Shaping a minibinder for a thioredoxin domain

A site that mixes exposed backbone, small hydrophobic patches and charges of both signs poses a chemical problem: a binder must cover the greasy parts while replacing the hydrogen bonds that polar groups give up with water. The target here, a thioredoxin domain-containing protein from Hexamitinae, offers such a site, built largely from loops.

Target sequence: MLFLALSVQIKELHTGVELKTFLNDNEYVFLKFFMDTCGHCHHLAPRFIDLEDMSPQAKLAEFNCNTDNSVCNEYEVNGVPTLLLFKNGKQIGEYESEYRDPKPMNKWISKTISEQNKTEM

Starting minibinder, 65 residues long: QEYEYDEPQVQRANNFAELEAALAQLDDPDIEVDVRWRDNGEGAGDLDNRTYYITYRRRRPVQQQ

Modelled complex:
């Protein structure tokens, strides 16, 4: 049982090619941009695991801007954490709330997807 | 677990070394940290050519009976 809990992993993306492939291979992606410069900038990591346990409507992934800062510039990331929602490789929203708790994030993901689907019908 | 959050405070770091030093002082699981930056002109994308703004706030558990 503990082994399965430790096996729950958020997809970590390391290059622009890997990121674009992942965004295009999955209908909805909720992507966290972060930096691990001090080892403490991962405050959001446990909350992202909790969010995954809520079975959100988007695949969760993260990109470390320290590994390739040019990728973060391409997405106009000017701060961490930055939380973006994508549909089929195209950004459809940014979670801008300072309340980065799992329940508000999950609610926002579902609402944003629902509003996007209404616009496309 | 429900939390209460203090009002945020903002600290400025004029380069990456100052950012690292400031974040080391905020190394506490109950301190929320948000880092934003502006590139200093010609050094777009260069970590050492940025001004960083660190917003931080302490959280405390809501007390239960």
């Amino acid at each position: 049982m503990l082994f399965l809990a430790l096996s729950v992993q958020i997809k970590e993306l390391h290059t622009g090619v890997e990121l674009k492939t992942f965004l295009n291979d999955n209908e909805y992606v909720f992507l966290k941009f972060f930096m691990d410069t001090c080892g403490h900038c991962h405050h959001l990591a446990p909350r992202f695991i909790d969010l995954e346990d809520m079975s959100p409507q988007a695949k969760l992934a993260e990109f470390n801007c320290n590994t390739d800062n040019s990728v973060c510039n391409e997405y106009e990331v000017n701060g961490v954490p930055t939380l973006l929602l994508f549909k089929n490789g195209k950004q459809i929203g940014e979670y801008e709330s300072e309340y980065r708790d799992p329940k508000p994030m999950n609610k926002w993901i579902s609402k944003t997807i629902s509003e996007q689907n209404k616009t496309e019908m | 677990q429900e939390y209460e959050y203090d009002e945020p405070q903002v600290q400025r770091a004029n380069n990456f070394a100052e950012l690292e030093a400031a974040l080391a002082q905020l190394d506490d699981p109950d301190i929320e940290v948000d880092v934003r930056w502006r590139d200093n002109g010609e050094g777009a994308g260069d970590l050492d050519n940025r001004t960083y703004y660190i917003t931080y706030r302490r959280r405390r558990p809501v007390q239960q009976q």

Every structure and every verdict on binding here comes from computation, not measurement. Each variant mutates the working design, meaning the best binder so far.

The first variant puts leucine in place of Ile31, a residue on the binder's third strand with no steady target contact. It comes out ahead in the prediction and becomes the working design. Leu31 only grazes target His43, but binder Arg59 now rests against target Arg47, so the benefit may be indirect.

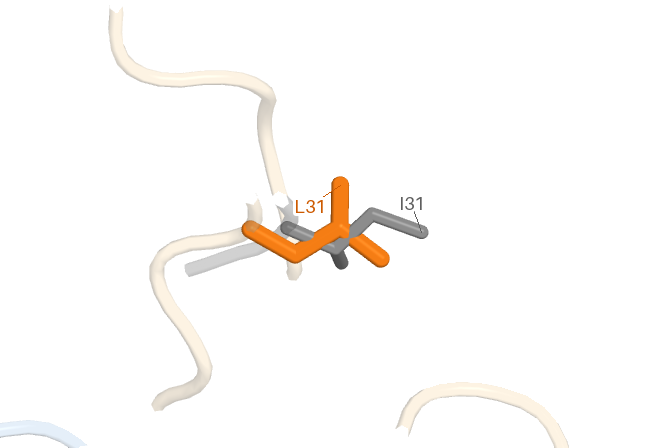
Leucine in place of Ile31, with the old side chain gray and the new one orange; target residues, blue in close-ups, are too distant to appear here. In every panel, a dashed line is a polar contact in that particular model; some don't hold up in repeat predictions, and the text doesn't count them.

Next comes tyrosine in place of Arg57, which reaches from the fourth strand to form a salt bridge with target Glu98 and a hydrogen bond to its backbone. Computed binding goes down, and arginine stays. Tyrosine preserves the hydrogen bond but has no positive charge, which suggests that the ion pair matters.

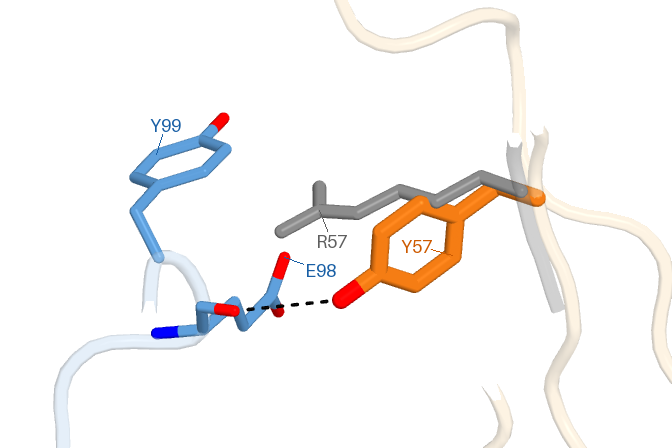
Tyrosine in place of Arg57, beside target Glu98 and Tyr99.

Leucine in place of Trp37 alters a third-strand residue that lies against target Met35, Val77, Asn78, Gly79 and Val80 and pairs its backbone with that of Asn78. The variant ranks far lower and is dropped. No reliable bound arrangement emerges, so its contacts are unknown. Leucine is probably too small to replace the broad, flat indole ring.

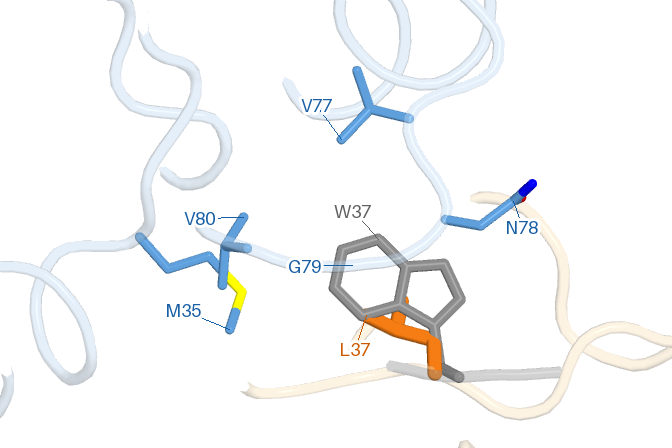
Leucine in place of Trp37, with target Met35 and Val77 through Val80.

One variant combines serine in place of Asp27, valine in place of Pro29 and alanine in place of Leu31. The first two sit in a loop and brush target His40, while Leu31 brushes target His43. The combination underperforms in silico and is set aside. Ser27 still grazes His40, the other two make no steady contact, and binder Arg59 no longer leans on target Arg47. Removing Leu31 may undo the earlier gain, though its effect is not isolated.

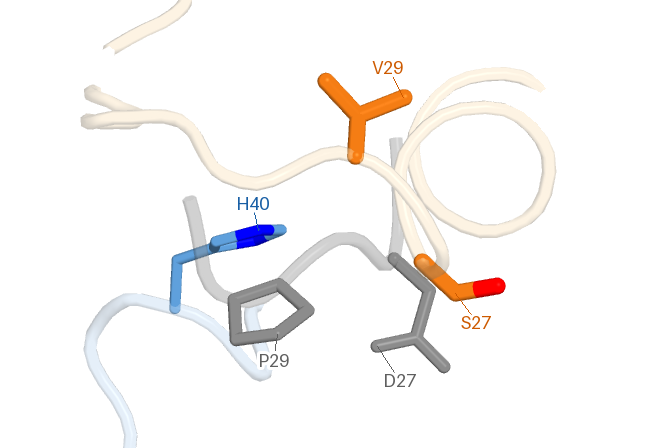
Serine in place of Asp27 and valine in place of Pro29, near target His40.

In the binder's helix, alanine goes in place of Glu20, which lightly touches target Thr37. This is predicted to weaken binding greatly, so glutamate remains. The variant cannot be placed on the target with confidence, and so faint an original contact does not explain so large a loss.

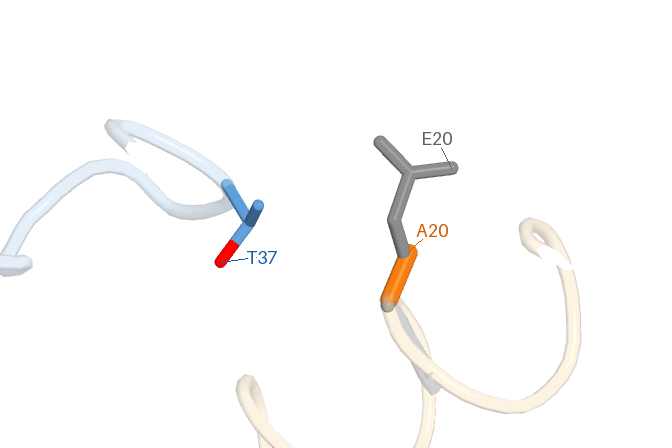
Alanine in place of Glu20 near target Thr37, with the variant laid onto the earlier design's pose.

Arginine in place of Glu32 reverses a third-strand charge that forms salt bridges with target Arg47 and Arg100. The variant comes out far behind in the prediction and is discarded. Arg32 hydrogen-bonds to the backbone of target Glu98 but sits near the positive Arg100. Binder Tyr5 also loses its hydrogen bond to target Asp101, and binder Arg36 loses those to target Gly79 and Thr82. Trading attraction for repulsion probably unsettles the surrounding interface.

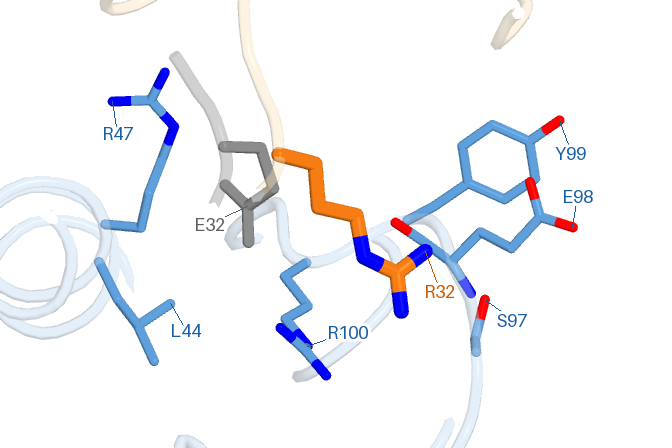
Arginine in place of Glu32, with target residues including Arg47, Glu98 and Arg100.

Asparagine in place of Ala44 changes a loop residue that skims target Asn73. Computed binding stays about level, and alanine is retained. Asn44 skims the same residue, apparently too peripheral for its amide to gain a useful partner.

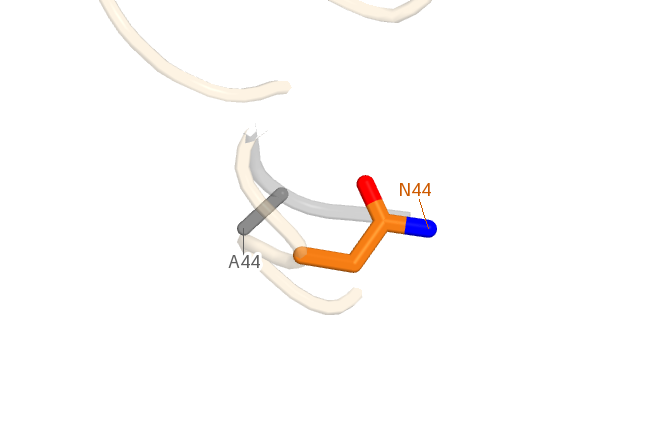
Asparagine in place of Ala44, with no target residue near enough to draw.

The next variant has aspartate in place of Glu32, leucine in place of Val33 and glutamine in place of Leu47. On the third strand, Glu32 pairs with target Arg47 and Arg100, and Val33 rests on target His43. In a loop, Leu47 lies against target Asn69. The variant outperforms in silico, and all three mutations join the working design.

Asp32 keeps the salt bridge to Arg47 alone, Leu33 still covers His43, and binder Gln47 hydrogen-bonds to target Asn66. Binder Phe16 loses contact with target Met35, and binder Arg36 its hydrogen bond to target Gly79. An amide plausibly suits the asparagine-rich patch better than leucine does, but no single mutation can take the credit.

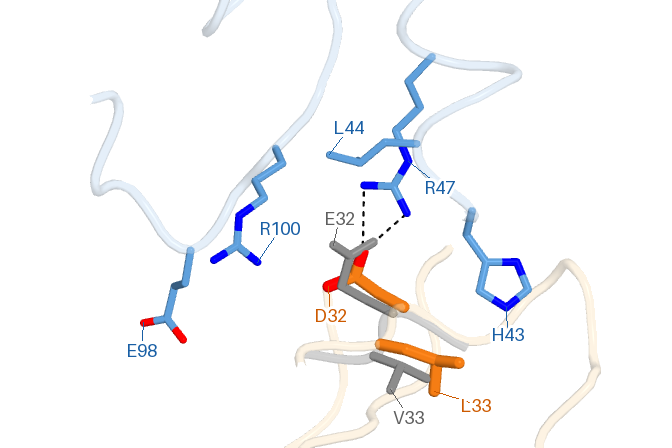
Aspartate in place of Glu32 and leucine in place of Val33, with target residues including His43, Arg47 and Arg100.

Glutamine in place of Asp32 changes the residue now paired with target Arg47. It ranks lower, so aspartate stays. Gln32 hydrogen-bonds to Arg47 and to the backbone of target Glu98, while hydrogen bonds from binder Arg36 to target Thr82 and from binder Arg57 to Glu98 disappear. A neutral amide seems an incomplete substitute for a negative charge.

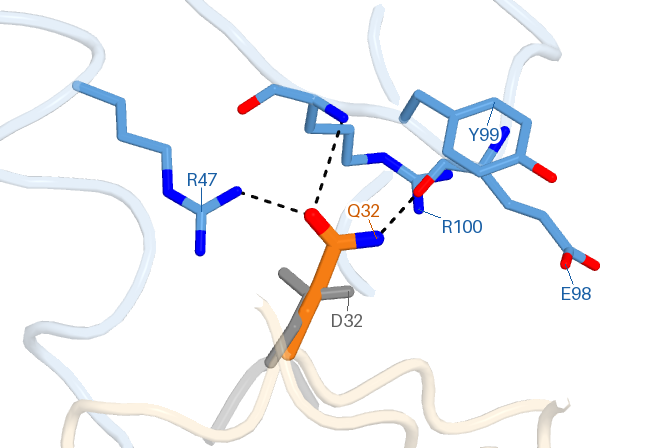
Glutamine in place of Asp32, among target Arg47, Glu98, Tyr99 and Arg100.

Isoleucine in place of Leu23 comes with valine in place of Arg36 and tyrosine in place of Trp37. Leu23, in the helix, touches target Cys38. Arg36 lies on target Gly79 near Arg100 and hydrogen-bonds to Thr82 and the Pro81 backbone, while Trp37 covers the adjoining patch. Computed binding falls sharply, and none is kept.

Ile23 meets target Thr37 and Cys41, and Val36 only grazes target Asn78 and Gly79. Tyr37 retains target Met35 and Asn78 and hydrogen-bonds to the Val77 backbone, but covers less of the loop, although binder Val35 now rests on target Val80. The smaller ring and the lost arginine hydrogen bonds may both contribute.

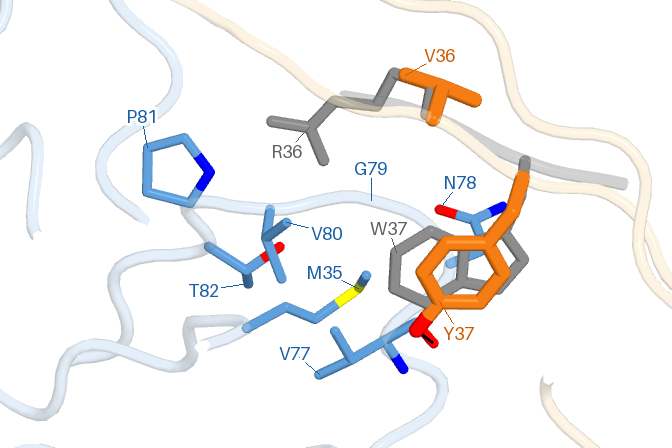
Tyrosine in place of Trp37 and valine in place of Arg36, with target Met35 and Val77 through Thr82.

Another variant carries tyrosine in place of Phe16, alanine in place of Asp32 and lysine in place of Arg50. The helical Phe16 touches target Thr37, Asp32 pairs with target Arg47, and Arg50, on the fourth strand, hydrogen-bonds to target Asn69. The set ranks far lower and is rejected. Tyr16 gains contact with target Met35 and hydrogen bonds to Thr37 and Asn66, but Ala32 has no steady partner and Lys50 scarcely reaches Asn69. Binder Tyr3, Arg36 and Gly45 lose contacts too. Together, the losses apparently outweigh the gains.

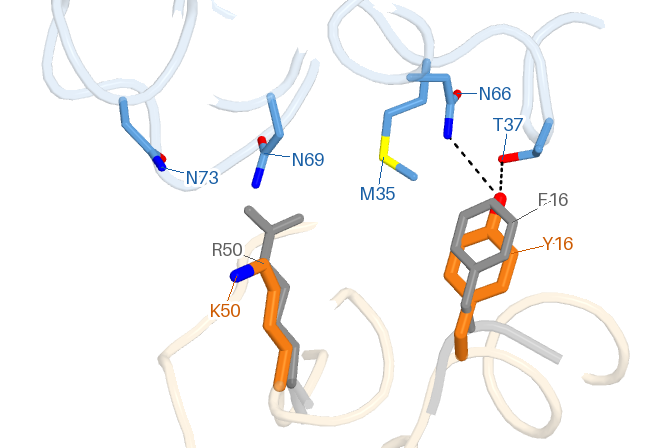
Tyrosine in place of Phe16 and lysine in place of Arg50, with target Met35, Thr37, Asn66, Asn69 and Asn73.

Asparagine in place of Ala44 is now combined with asparagine in place of Gln47 and lysine in place of Arg50. Ala44 has no steady contact here, whereas Gln47 and Arg50 hydrogen-bond to target Asn66 and Asn69, respectively. The variant comes out behind in the prediction and is not adopted. Asn44 finds no partner, and Asn47 and Lys50 merely brush Asn69, although binder Arg36 regains its hydrogen bond to target Gly79. The shorter side chains probably lack the reach or geometry for the original bonds.

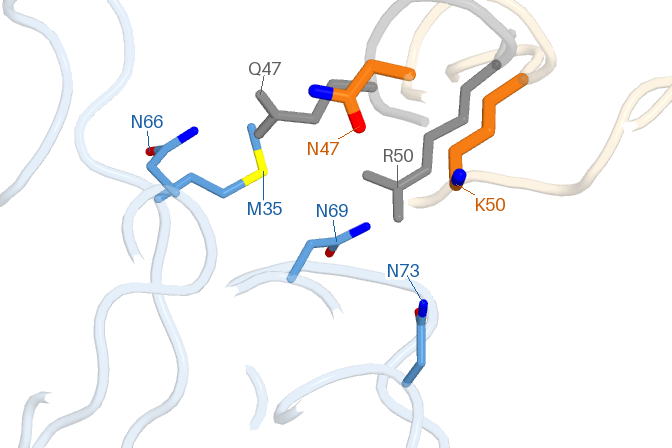
Lysine in place of Arg50 and asparagine in place of Gln47, with target Met35, Asn66, Asn69 and Asn73.

Phenylalanine in place of Tyr3 accompanies methionine in place of Arg36 and histidine in place of Arg59. Tyr3, on the first strand, rests on target Asp101, and Arg36 bonds to target Pro81 and Thr82. Arg59, on the fourth strand, lies against target Arg47 despite their like charges and forms a salt bridge with Asp101. The variant underperforms badly in silico and is dropped. Phe3 keeps its contact, Met36 only rests on target Gly79, and His59 hydrogen-bonds to Arg47 and Asp101. Losing the salt bridge, the Arg36 hydrogen bonds or both is the likely cost.

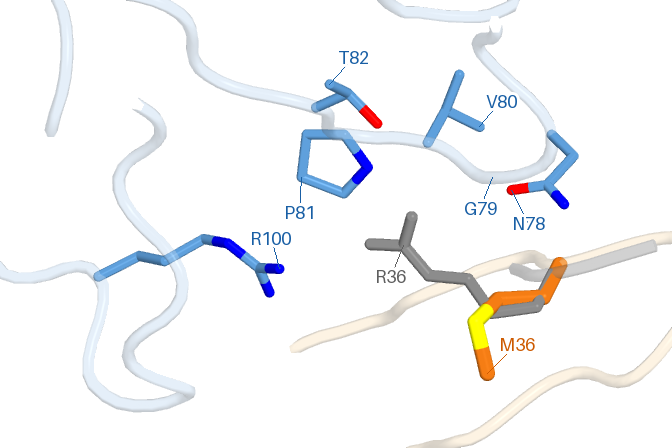
Methionine in place of Arg36, with target Asn78 through Thr82 and Arg100.

Serine in place of Glu20 revisits the helix, where glutamate now sits against target Thr37. The prediction is essentially unchanged, and the working design keeps glutamate. Ser20 hardly touches Thr37, so neither charge nor length appears essential. Polarity might distinguish serine from alanine, but the contacts do not show this, and alanine was tried in an earlier working design.

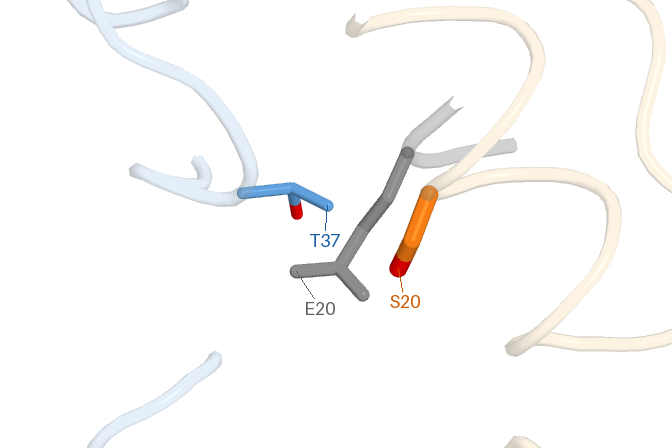
Serine in place of Glu20, beside target Thr37.

Consider glycine in place of Leu33, leucine in place of Gly45 and glutamine in place of Arg59. Leu33 covers target His43, the loop backbone at Gly45 hydrogen-bonds to target Asn69, and Arg59 engages target Arg47 and Asp101. Computed binding goes down steeply, leaving the working design as it is. Leu45 keeps the backbone bond and adds contact with target Asn73, but Gly33 leaves His43 and Gln59 only grazes Arg47. Binder Tyr3 and Tyr5 also let go of Asp101. A more flexible strand and a missing salt bridge could each be responsible.

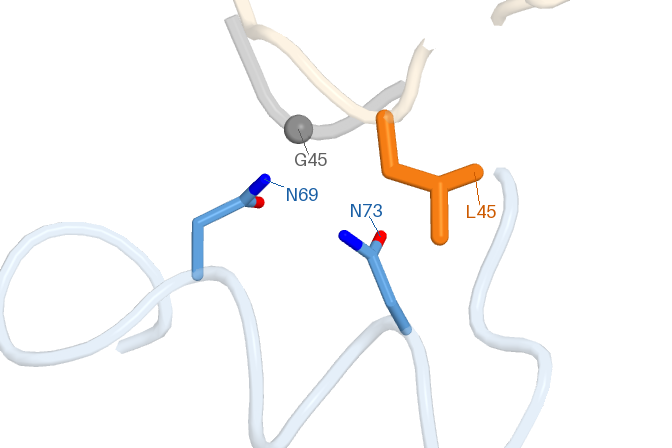
Leucine in place of Gly45, with target Asn69 and Asn73.

Asparagine in place of Asp32 is tried with leucine in place of Val35 and serine in place of Arg50. Asp32 pairs with target Arg47, the third-strand Val35 bonds backbone to backbone with target Val80, and Arg50 bonds to target Asn69. These mutations are predicted to weaken binding substantially and are left out. Asn32 hydrogen-bonds to Arg47 and the target's Glu98 backbone, Leu35 keeps its backbone bond and rests on Val80, and Ser50 loses touch. Binder Pro29 and Leu31 gain backbone bonds to Arg47, while binder Arg36 trades target Pro81 and Thr82 for Asn78. The new hydrogen bonds seemingly cannot repay what is lost.

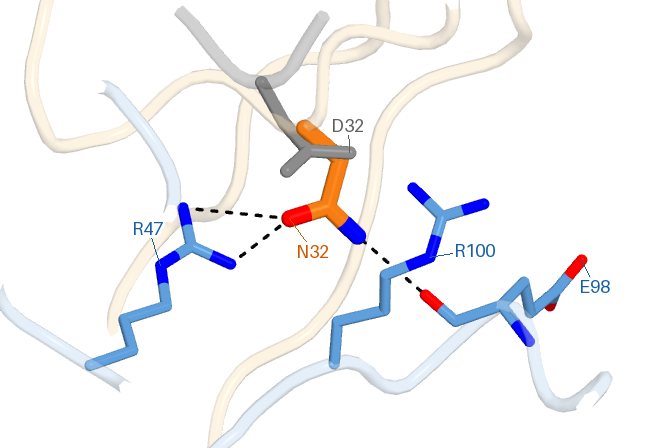
Asparagine in place of Asp32, with target Arg47, Glu98 and Arg100.

A further variant has serine in place of Ala24, valine in place of Pro29 and valine in place of Arg59. The helical Ala24 has no steady contact, Pro29 skims target His43, and Arg59 meets target Arg47 and Asp101. It ranks lower and is passed over. Ser24 stays unengaged, the Val29 backbone bonds to His43, and binder Tyr3 and Leu26 gain contacts. However, Val59 only brushes Arg47, and binder Arg57 no longer lies against target Glu98. The lost Asp101 salt bridge is again a suspect.

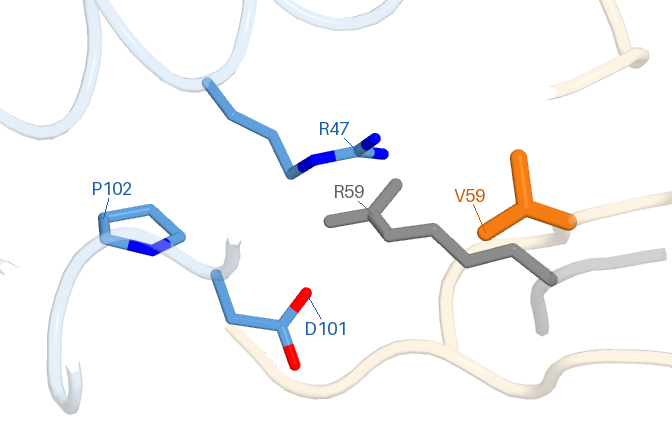
Valine in place of Arg59, with target Arg47, Asp101 and Pro102.

Histidine in place of Arg57 changes a side chain that lies along target Glu98, pairing with its charge and bonding to its backbone. The variant comes out far behind in the prediction, and arginine stays. His57 scarcely touches Glu98. Being shorter and mostly neutral, it probably supplies neither the salt bridge nor the hydrogen bond that tyrosine could still make.

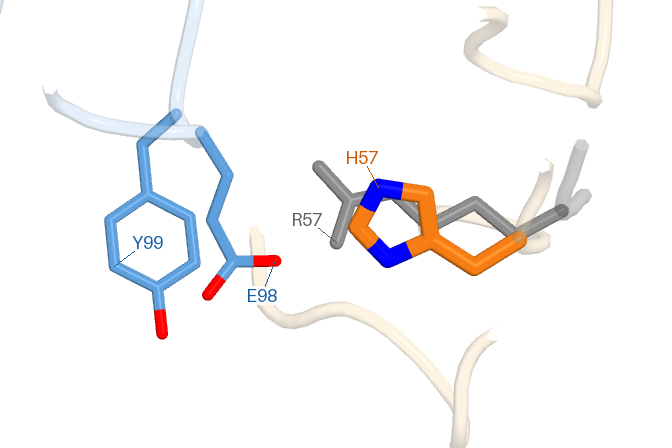
Histidine in place of Arg57, beside target Glu98 and Tyr99.

The best design overall carries leucine in place of Ile31, aspartate in place of Glu32, leucine in place of Val33 and glutamine in place of Leu47. It ranks far higher than the start, and its interface is predicted with confidence.

Final sequence: QEYEYDEPQVQRANNFAELEAALAQLDDPDLDLDVRWRDNGEGAGDQDNRTYYITYRRRRPVQQQ

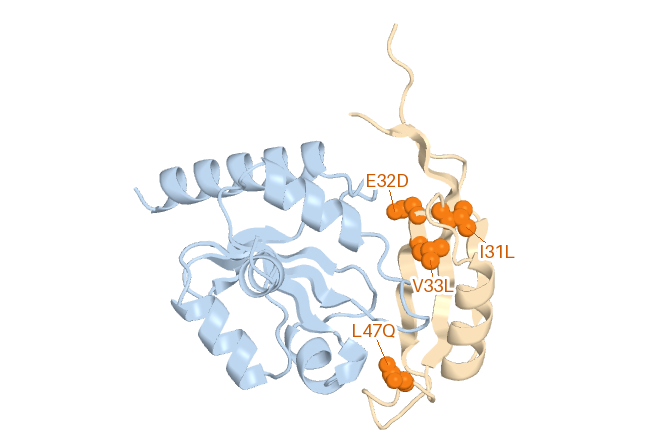
The final complex, with the target pale blue, the binder pale orange and the side chains that differ from the start as orange spheres.

Against this target, the predictions favor a binder strand whose backbone pairs with target Val80 and Asn78 through binder Val35 and Trp37. That strand does best with a broad tryptophan ring at 37 and an acid at 32 facing target Arg47. On the neighboring strand, arginine at 57 supplies charge and reach for target Glu98. Single mutations support these side-chain choices, along with leucine at 31.

Combined mutations point less firmly to a hydrophobic residue at binder position 33 over target His43, arginine at 36 for target Pro81 and Thr82, and arginine at 59 for target Asp101, which binder Tyr3 and Tyr5 also contact. The target's Asn66 and Asn69 appear to prefer long polar partners, here binder Gln47 and Arg50. The predictions argue against shrinking the binder's Trp37, putting a neutral or positive residue at 32, replacing its interface arginines or using alanine at 20. They favor preserving the charge pairs at 32 and 57 over exchanging them for neutral hydrogen bonds.